# A helical minibinder against an anti-sigma factor antagonist

The starting design was a 66-residue minibinder that laid two helices against its target, an anti-sigma factor antagonist from Streptomycetaceae.

Target sequence: MREDVTVTDPLFQVSTTLDGDVPGLWLVGELDLDGTAKLRAALDDCFARPSDCVVLNLWGLRFCDCAGLNVLLEAKVTADRIGTELCVEGARAQVARLLALTGADEVFADSVQRLPPRTL

Starting binder sequence: SDDEDEERKEVRKFFLERAPEIIERIEEYIKEAEDSEDDDDDDEDIEFLMRFLKSFKALLEDVLSR

Backbone model:
Amino acid sequence: MREDVTVTDPLFQVSTTLDGDVPGLWLVGELDLDGTAKLRAALDDCFARPSDCVVLNLWGLRFCDCAGLNVLLEAKVTADRIGTELCVEGARAQVARLLALTGADEVFADSVQRLPPRTL
Amino acid sequence: SDDEDEERKEVRKFFLERAPEIIERIEEYIKEAEDSEDDDDDDEDIEFLMRFLKSFKALLEDVLSR
């Protein structure tokens, strides 16, 4: 439960947590192209064990570029497809502002299926 | 199934459809922050958004040049 919350080594780290029954991922540092493979691997592992809800906490995220944002949005699409609620929270100052300016905050705020129609 | 293409296509479509608005909103925010005489606290925000915008424009250029 206290596994791997240290952020002293790489520019970007992903930590897994289990807060009560809710699995979660904590993103720490600067998320850019170099970090996307690590994030995708953690998400793949998390989604391989489906649950009702997964929390993606951005409190420790100091930077996110377009490559990083792509992965976050892909995670929302995946969660909706498999029926898991993805809760994105904790974004601070600059990251929160980026989400608002790009409109991604609206995508993450909707825990109900609001993706473009695919198979209705 | 392997939906790698579908997920990436949906996200790519989201950004391509909104790209002019996203760029305009970010550039407008930066311009307003730069025009503020008294607000030195915006420097980190400006640098952050400039880095994102550079990466976003580079991605768009790559996608559109195919």

On the binder's first helix, V11, F14 and F15 gathered around target L73, while I22, I26 and Y29 ran past target T102, L101 and R97. On the second, F48 and F52 covered a largely nonpolar surface that included target F63, C66, L69, V95 and L98. Salt bridges joined binder E7, D45 and R51 to target R81, R97 and E30, respectively.

All structures and outcomes described here are a model's predictions, plausible but not verified by experiment. Residues belong to the binder unless identified as the target's.

## 1. Positions 7, 29 and 44

The first variant combined E to R at position 7, Y to F at position 29 and E to R at position 44. Its predicted affinity was far lower. R7 kept the contacts with target V77 and T78 but lost the salt bridge to target R81. F29, lacking a hydroxyl, could not hydrogen-bond to target R97 and also left target L101. Position 44 gave up only a glancing contact. The losses at position 29 may have mattered, but were not isolated. The starting sequence remained the working design.

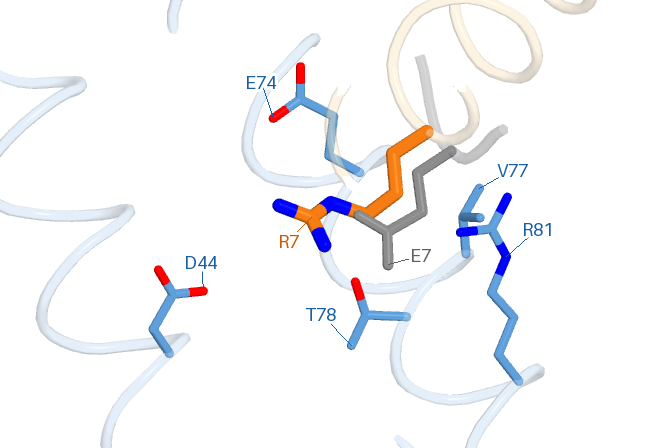
E to R at position 7, with the old side chain gray, the new one orange and target residues, including V77, T78 and R81, blue. Throughout, dashed lines are the polar contacts of just the one model drawn; only those that persist from model to model count as bonds in the text.

## 2. Positions 29 and 49

Y to D at position 29, with L to I at position 49, was strongly disfavored by the calculation. Both original residues had rested against target L101, which a short, charged aspartate would be poorly suited to cover. The variant could not be placed reliably, however, so its contacts were unknown. It was dropped.

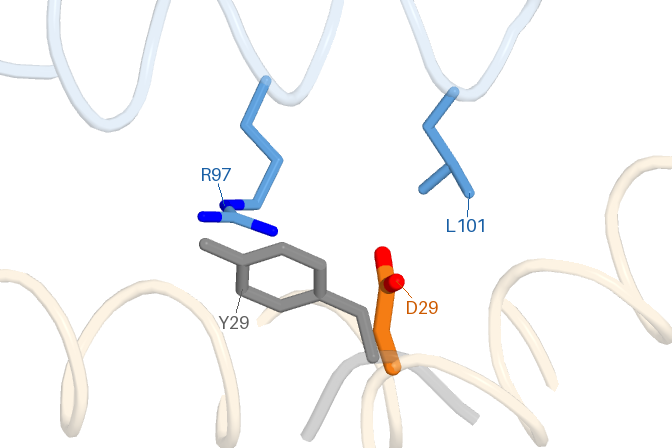
Y to D at position 29, with target R97 and L101.

## 3. Positions 7 and 15

A variant carrying E to Q at position 7 and F to V at position 15 underperformed severely in silico. E7 had paired with target R81, and F15 had lain against target L69 and L73. No dependable binding arrangement emerged, so no new contacts could explain the result. Neither replacement was kept.

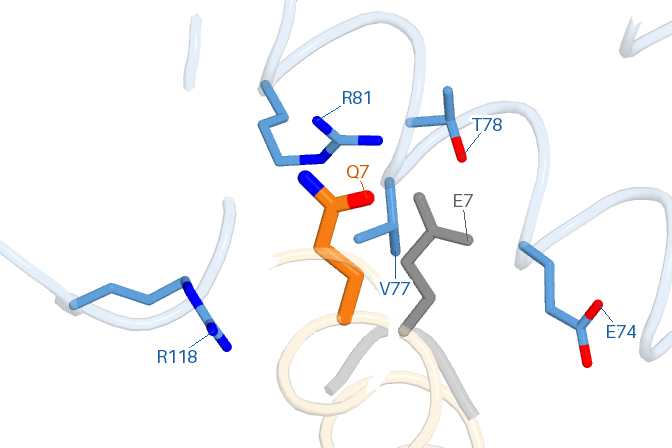
E to Q at position 7, with the variant overlaid on the earlier design's pose near target V77, T78 and R81.

## 4. Positions 7, 15 and 48

E to V at position 7 came with F to N at both positions 15 and 48. Predicted affinity was much lower, and the working design stood. The replacements removed a charge and took an aromatic ring from each helix, including the one against target F63, Q94, V95 and L98. With the new placement uncertain, their separate effects could not be read.

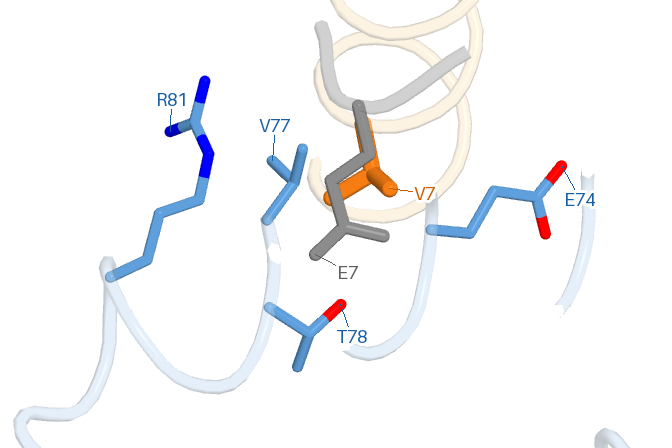
E to V at position 7, with target E74, V77, T78 and R81.

## 5. Positions 8 and 48

Together, R to E at position 8 and F to N at position 48 were predicted to destabilize the complex greatly. Position 8 exchanged one like-charged neighbor, target R40, for another, target E74. N48 made no lasting contact in place of the ring's. Elsewhere, the bridge from D45 to target R97 disappeared, as did the contact of I26 with target L101, although L53 reached that leucine. The cost may have reflected this broad disturbance, and the variant was set aside.

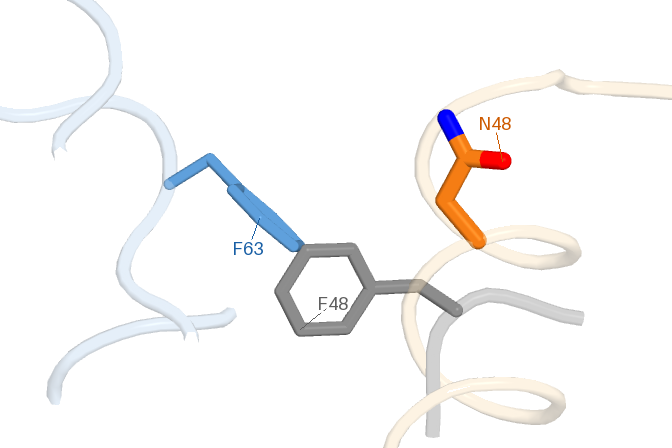
F to N at position 48 near target F63, with the old binder overlaid on the new pose.

## 6. Positions 7 and 25

E to R at position 7 and R to K at position 25 left predicted affinity about the same. R7 again held target V77 and T78 without the bridge to target R81. K25 only grazed target L101, whose backbone R25 had hydrogen-bonded. Neither lost interaction appeared essential, which suggested that the first variant had suffered mainly from its other replacements. The working design was unchanged.

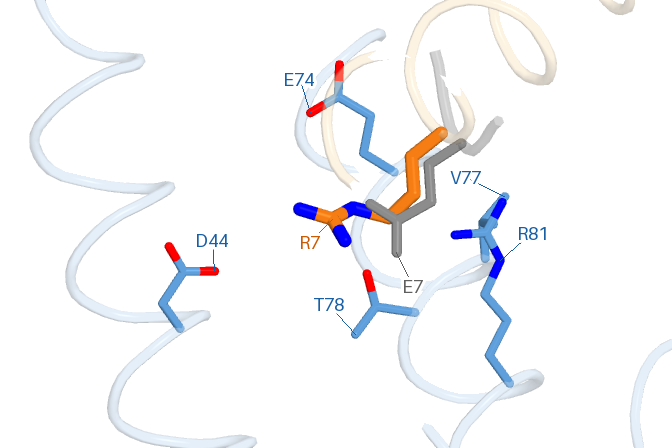
E to R at position 7, with target V77, T78 and R81.

## 7. Positions 45 and 49

The pairing of D to E at position 45 with L to D at position 49 was disfavored by the calculation and was not retained. The salt bridge to target R97 passed from position 45 to D49, leaving E45 without a regular partner. Target L101 lost L49 and I26, and F48 withdrew from target Q94 and V95. New contacts from L53 and F56 apparently did not make up for placing a charge beside a nonpolar patch.

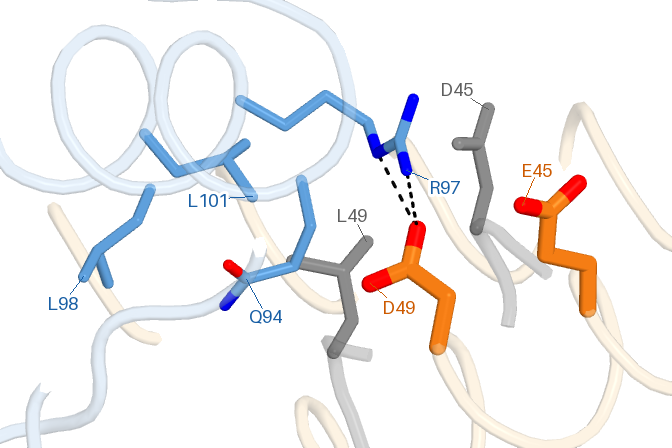
L to D at position 49 and D to E at position 45, with target Q94, R97, L98 and L101.

## 8. Positions 6, 29 and 49

This variant joined E to D at position 6, Y to F at position 29 and L to F at position 49. It underperformed in silico and was discarded. D6 merely brushed target R81, and F29 again lacked the hydrogen bond to target R97. F49 spread beyond target L101 to target Q94, R97 and L98, but I26 and F48 lost contacts. The larger ring may have gained its footprint at its neighbors' expense.

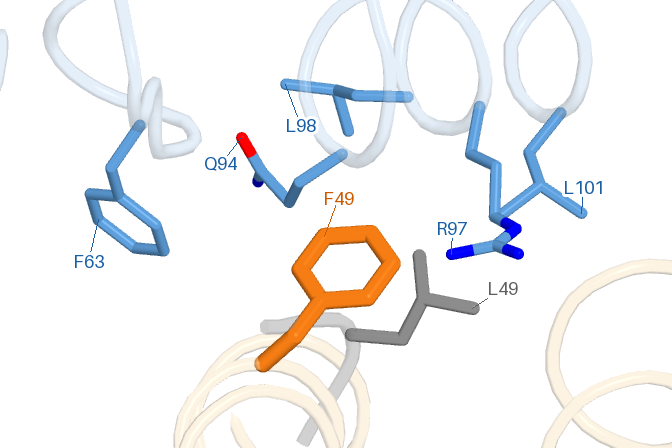
L to F at position 49, with target Q94, R97, L98 and L101.

## 9. Positions 7, 8 and 52

With E to Q at position 7, R to M at position 8 and F to L at position 52, predicted affinity was lower. Q7 still hydrogen-bonded to target T78, E10 took over the bridge to target R81, and M8 removed a like charge near target R40. L52 kept target D65 and L98 but no longer reached target C66, L69 or T102, while Y29 and F48 also lost interactions. Thinner central packing was a plausible cause. The working design stayed as it was.

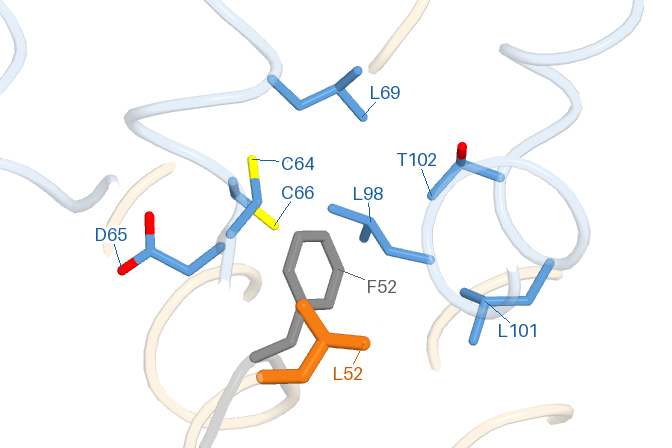
F to L at position 52, with target D65, C66, L69, L98 and T102.

## 10. Positions 29 and 52

Y to I at position 29 and F to Y at position 52 were jointly predicted to destabilize the complex severely, and neither was adopted. The model settled on no trustworthy arrangement. Isoleucine could not have supplied the side-chain hydrogen bond to target R97, and a hydroxyl might have fitted poorly near target L69 and L98, but both explanations remained conjecture.

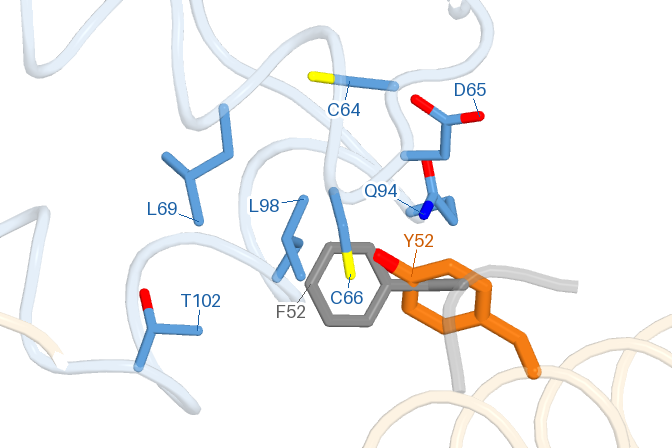
F to Y at position 52, with target C66, L69, L98 and T102.

## 11. Positions 14, 59 and 64

F to Y at position 14, L to H at position 59 and L to K at position 64 came together. The variant outperformed the starting design in silico and became the working design. Y14 preserved the ring's contacts with target L73 and V107 and added hydrogen bonds to the backbone of target T102 and G103. H59 stayed against target C66, and position 64 remained off the interface. Adding polar bonds without sacrificing packing was a likely benefit, though no replacement was tested alone.

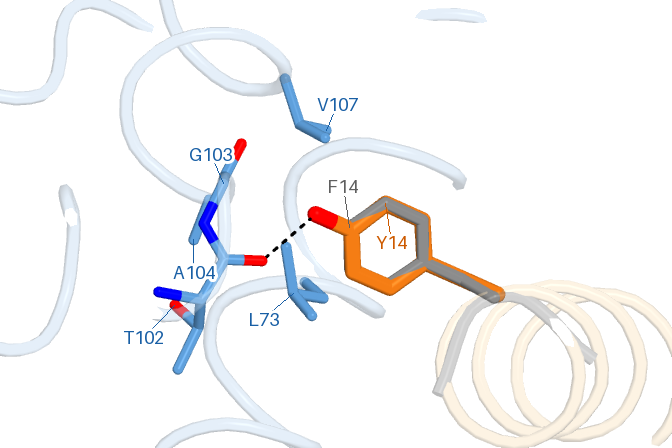
F to Y at position 14, with target L73, T102, G103 and V107.

## 12. Positions 2 and 15

D to P at position 2 was combined with F to N at position 15. Predicted affinity was higher, and both were carried forward. Position 2 engaged the target neither before nor after. N15 traded nonpolar contact with target L69 and L73 for a hydrogen bond to target N70, a natural partner for an amide. E10 gained target L115, while Y14 lost its bond to target G103. The new amide pairing may have helped in this setting, although N15 had also been present in the disfavored fourth variant, and a contribution from P2 could not be excluded.

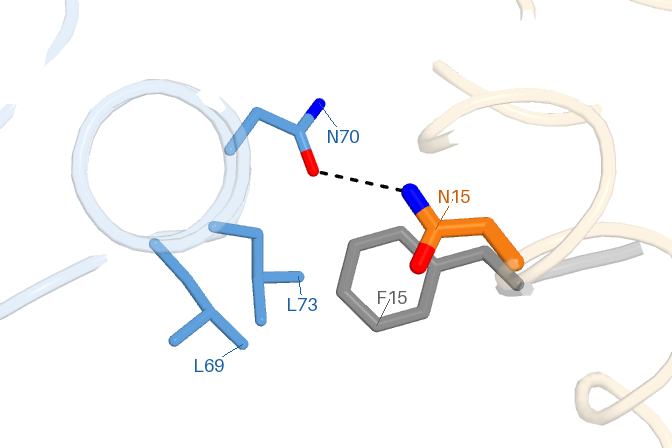
F to N at position 15, with target L69, N70 and L73.

## 13. Positions 6 and 45

E to K at position 6, with D to S at position 45, was neither favored nor disfavored by the calculation. Position 6 stayed clear of the target. In the working design, D45 had a hydrogen bond to target Q94 as well as its bridge to target R97. S45 instead hydrogen-bonded to that arginine, suggesting that a neutral polar partner could suffice. The variant was not taken up.

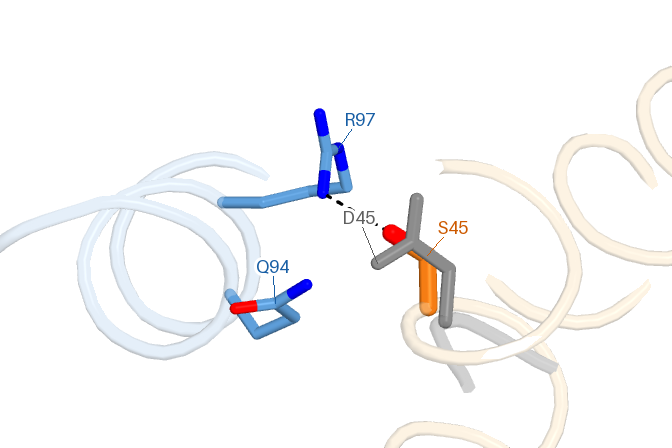
D to S at position 45, with target Q94 and R97.

## 14. Positions 61 and 62

After E to A at position 61 and D to E at position 62, predicted affinity was essentially unchanged. Neither position had a persistent target contact in either form, and the accompanying loss of contact between E10 and target L115 carried no evident cost. The working design was retained.

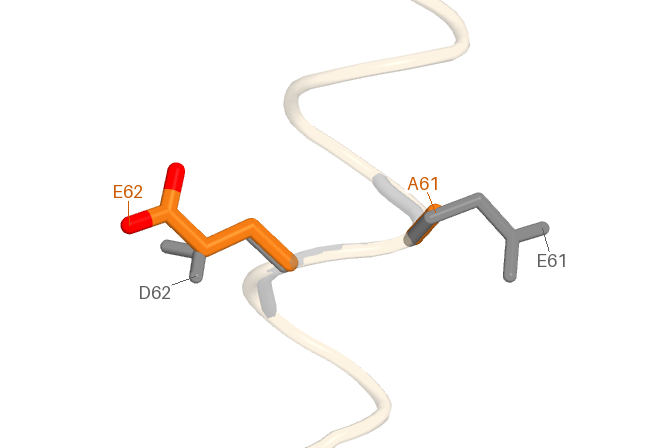
E to A at position 61 and D to E at position 62, with no target residue near enough to be drawn.

## 15. Positions 11, 48 and 52

A variant with V to Y at position 11, F to Y at position 48 and F to L at position 52 underperformed by a wide margin in silico and was rejected. Y11 kept target L73 but exchanged target N70 and E74 for target V77. Y48 bonded to the backbone of target Q94 while leaving target V95 and L98, and L52 again fell short of target C66, L69 and T102. The binder shifted, separating E7 from target T78. New polar contacts seemingly could not offset the lost nonpolar fit.

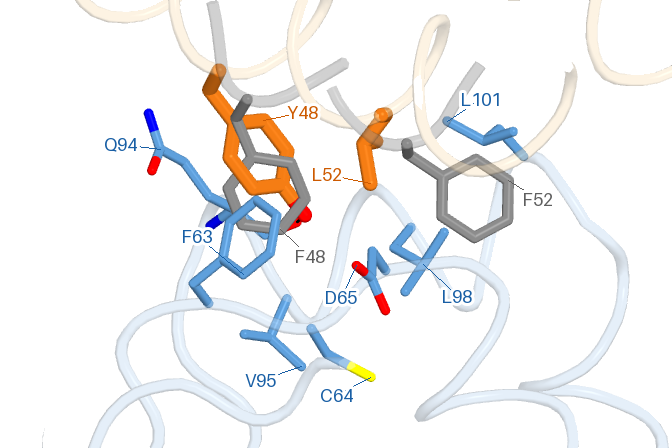
F to Y at position 48 and F to L at position 52, with target F63, D65, Q94, V95 and L98.

## 16. Positions 45 and 48

D to E at position 45 and F to N at position 48 were predicted to leave the complex about as stable, and the working design stood. E45 maintained the bridge to target R97. N48 gave up target V95 and L98 but stayed against target F63 and hydrogen-bonded to target Q94. These interactions were missing from the fifth variant, which may explain why asparagine was tolerated here.

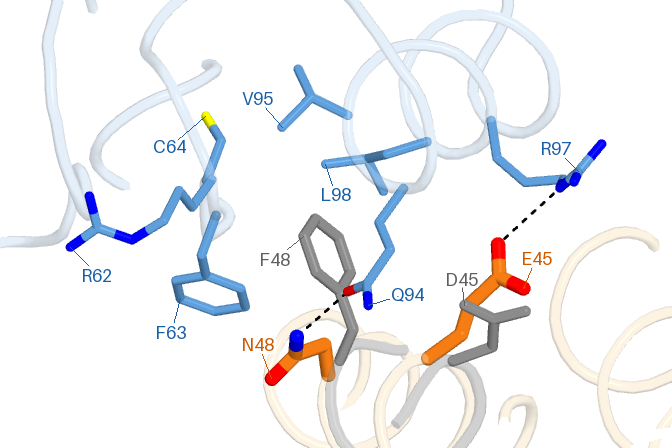
F to N at position 48 and D to E at position 45, with target F63, Q94, V95, R97 and L98.

## The resulting design

The twelfth variant was the best overall, with far higher predicted affinity than the starting design. It carried P2, Y14, N15, H59 and K64.

Final binder sequence: SPDEDEERKEVRKYNLERAPEIIERIEEYIKEAEDSEDDDDDDEDIEFLMRFLKSFKAHLEDVKSR

In its confidently modelled interface, both N15 and H59 hydrogen-bonded to target N70. Y14 lay against target L73, V107 and L115, but here R18 made the bond to the backbone of target T102, so the tyrosine's hydrogen bonds seemed less dependable than its packing.

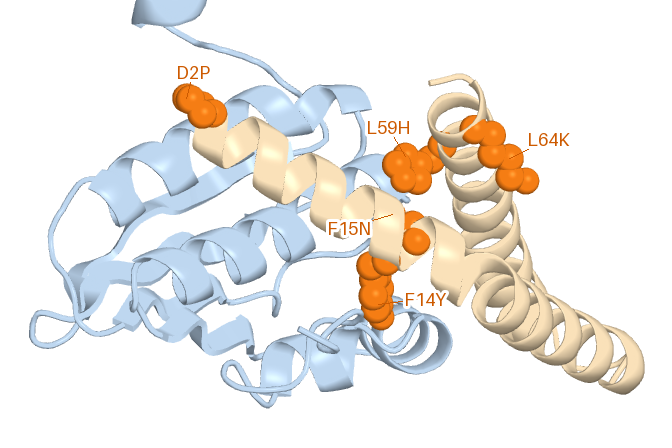
The whole final complex, with the target pale blue, the binder pale orange and side chains that differ from the start as orange spheres.

## What the target asked of a binder

The predictions favored a nonpolar center: phenylalanine at position 52 against target C66, L69, L98 and T102, leucine at 49 against target L101, and tyrosine at 29 spanning target R97 and L101. Every variant that altered these positions underperformed, although each also carried another replacement. Phenylalanine suited position 48, with asparagine tolerated where it and position 45 remained engaged.

Around target L73, the favored design had valine at 11 and an aromatic ring, tyrosine, at 14. It offered target N70 hydrogen-bonding side chains at 15 and 59, though their individual worth was unresolved. Position 45 accepted acidic or small polar residues that reached target R97, and the salt bridge at 7 appeared dispensable.

The calculations argued against shrinking position 52, putting a charge or a bulky ring at 49, or giving up the tyrosine at 29.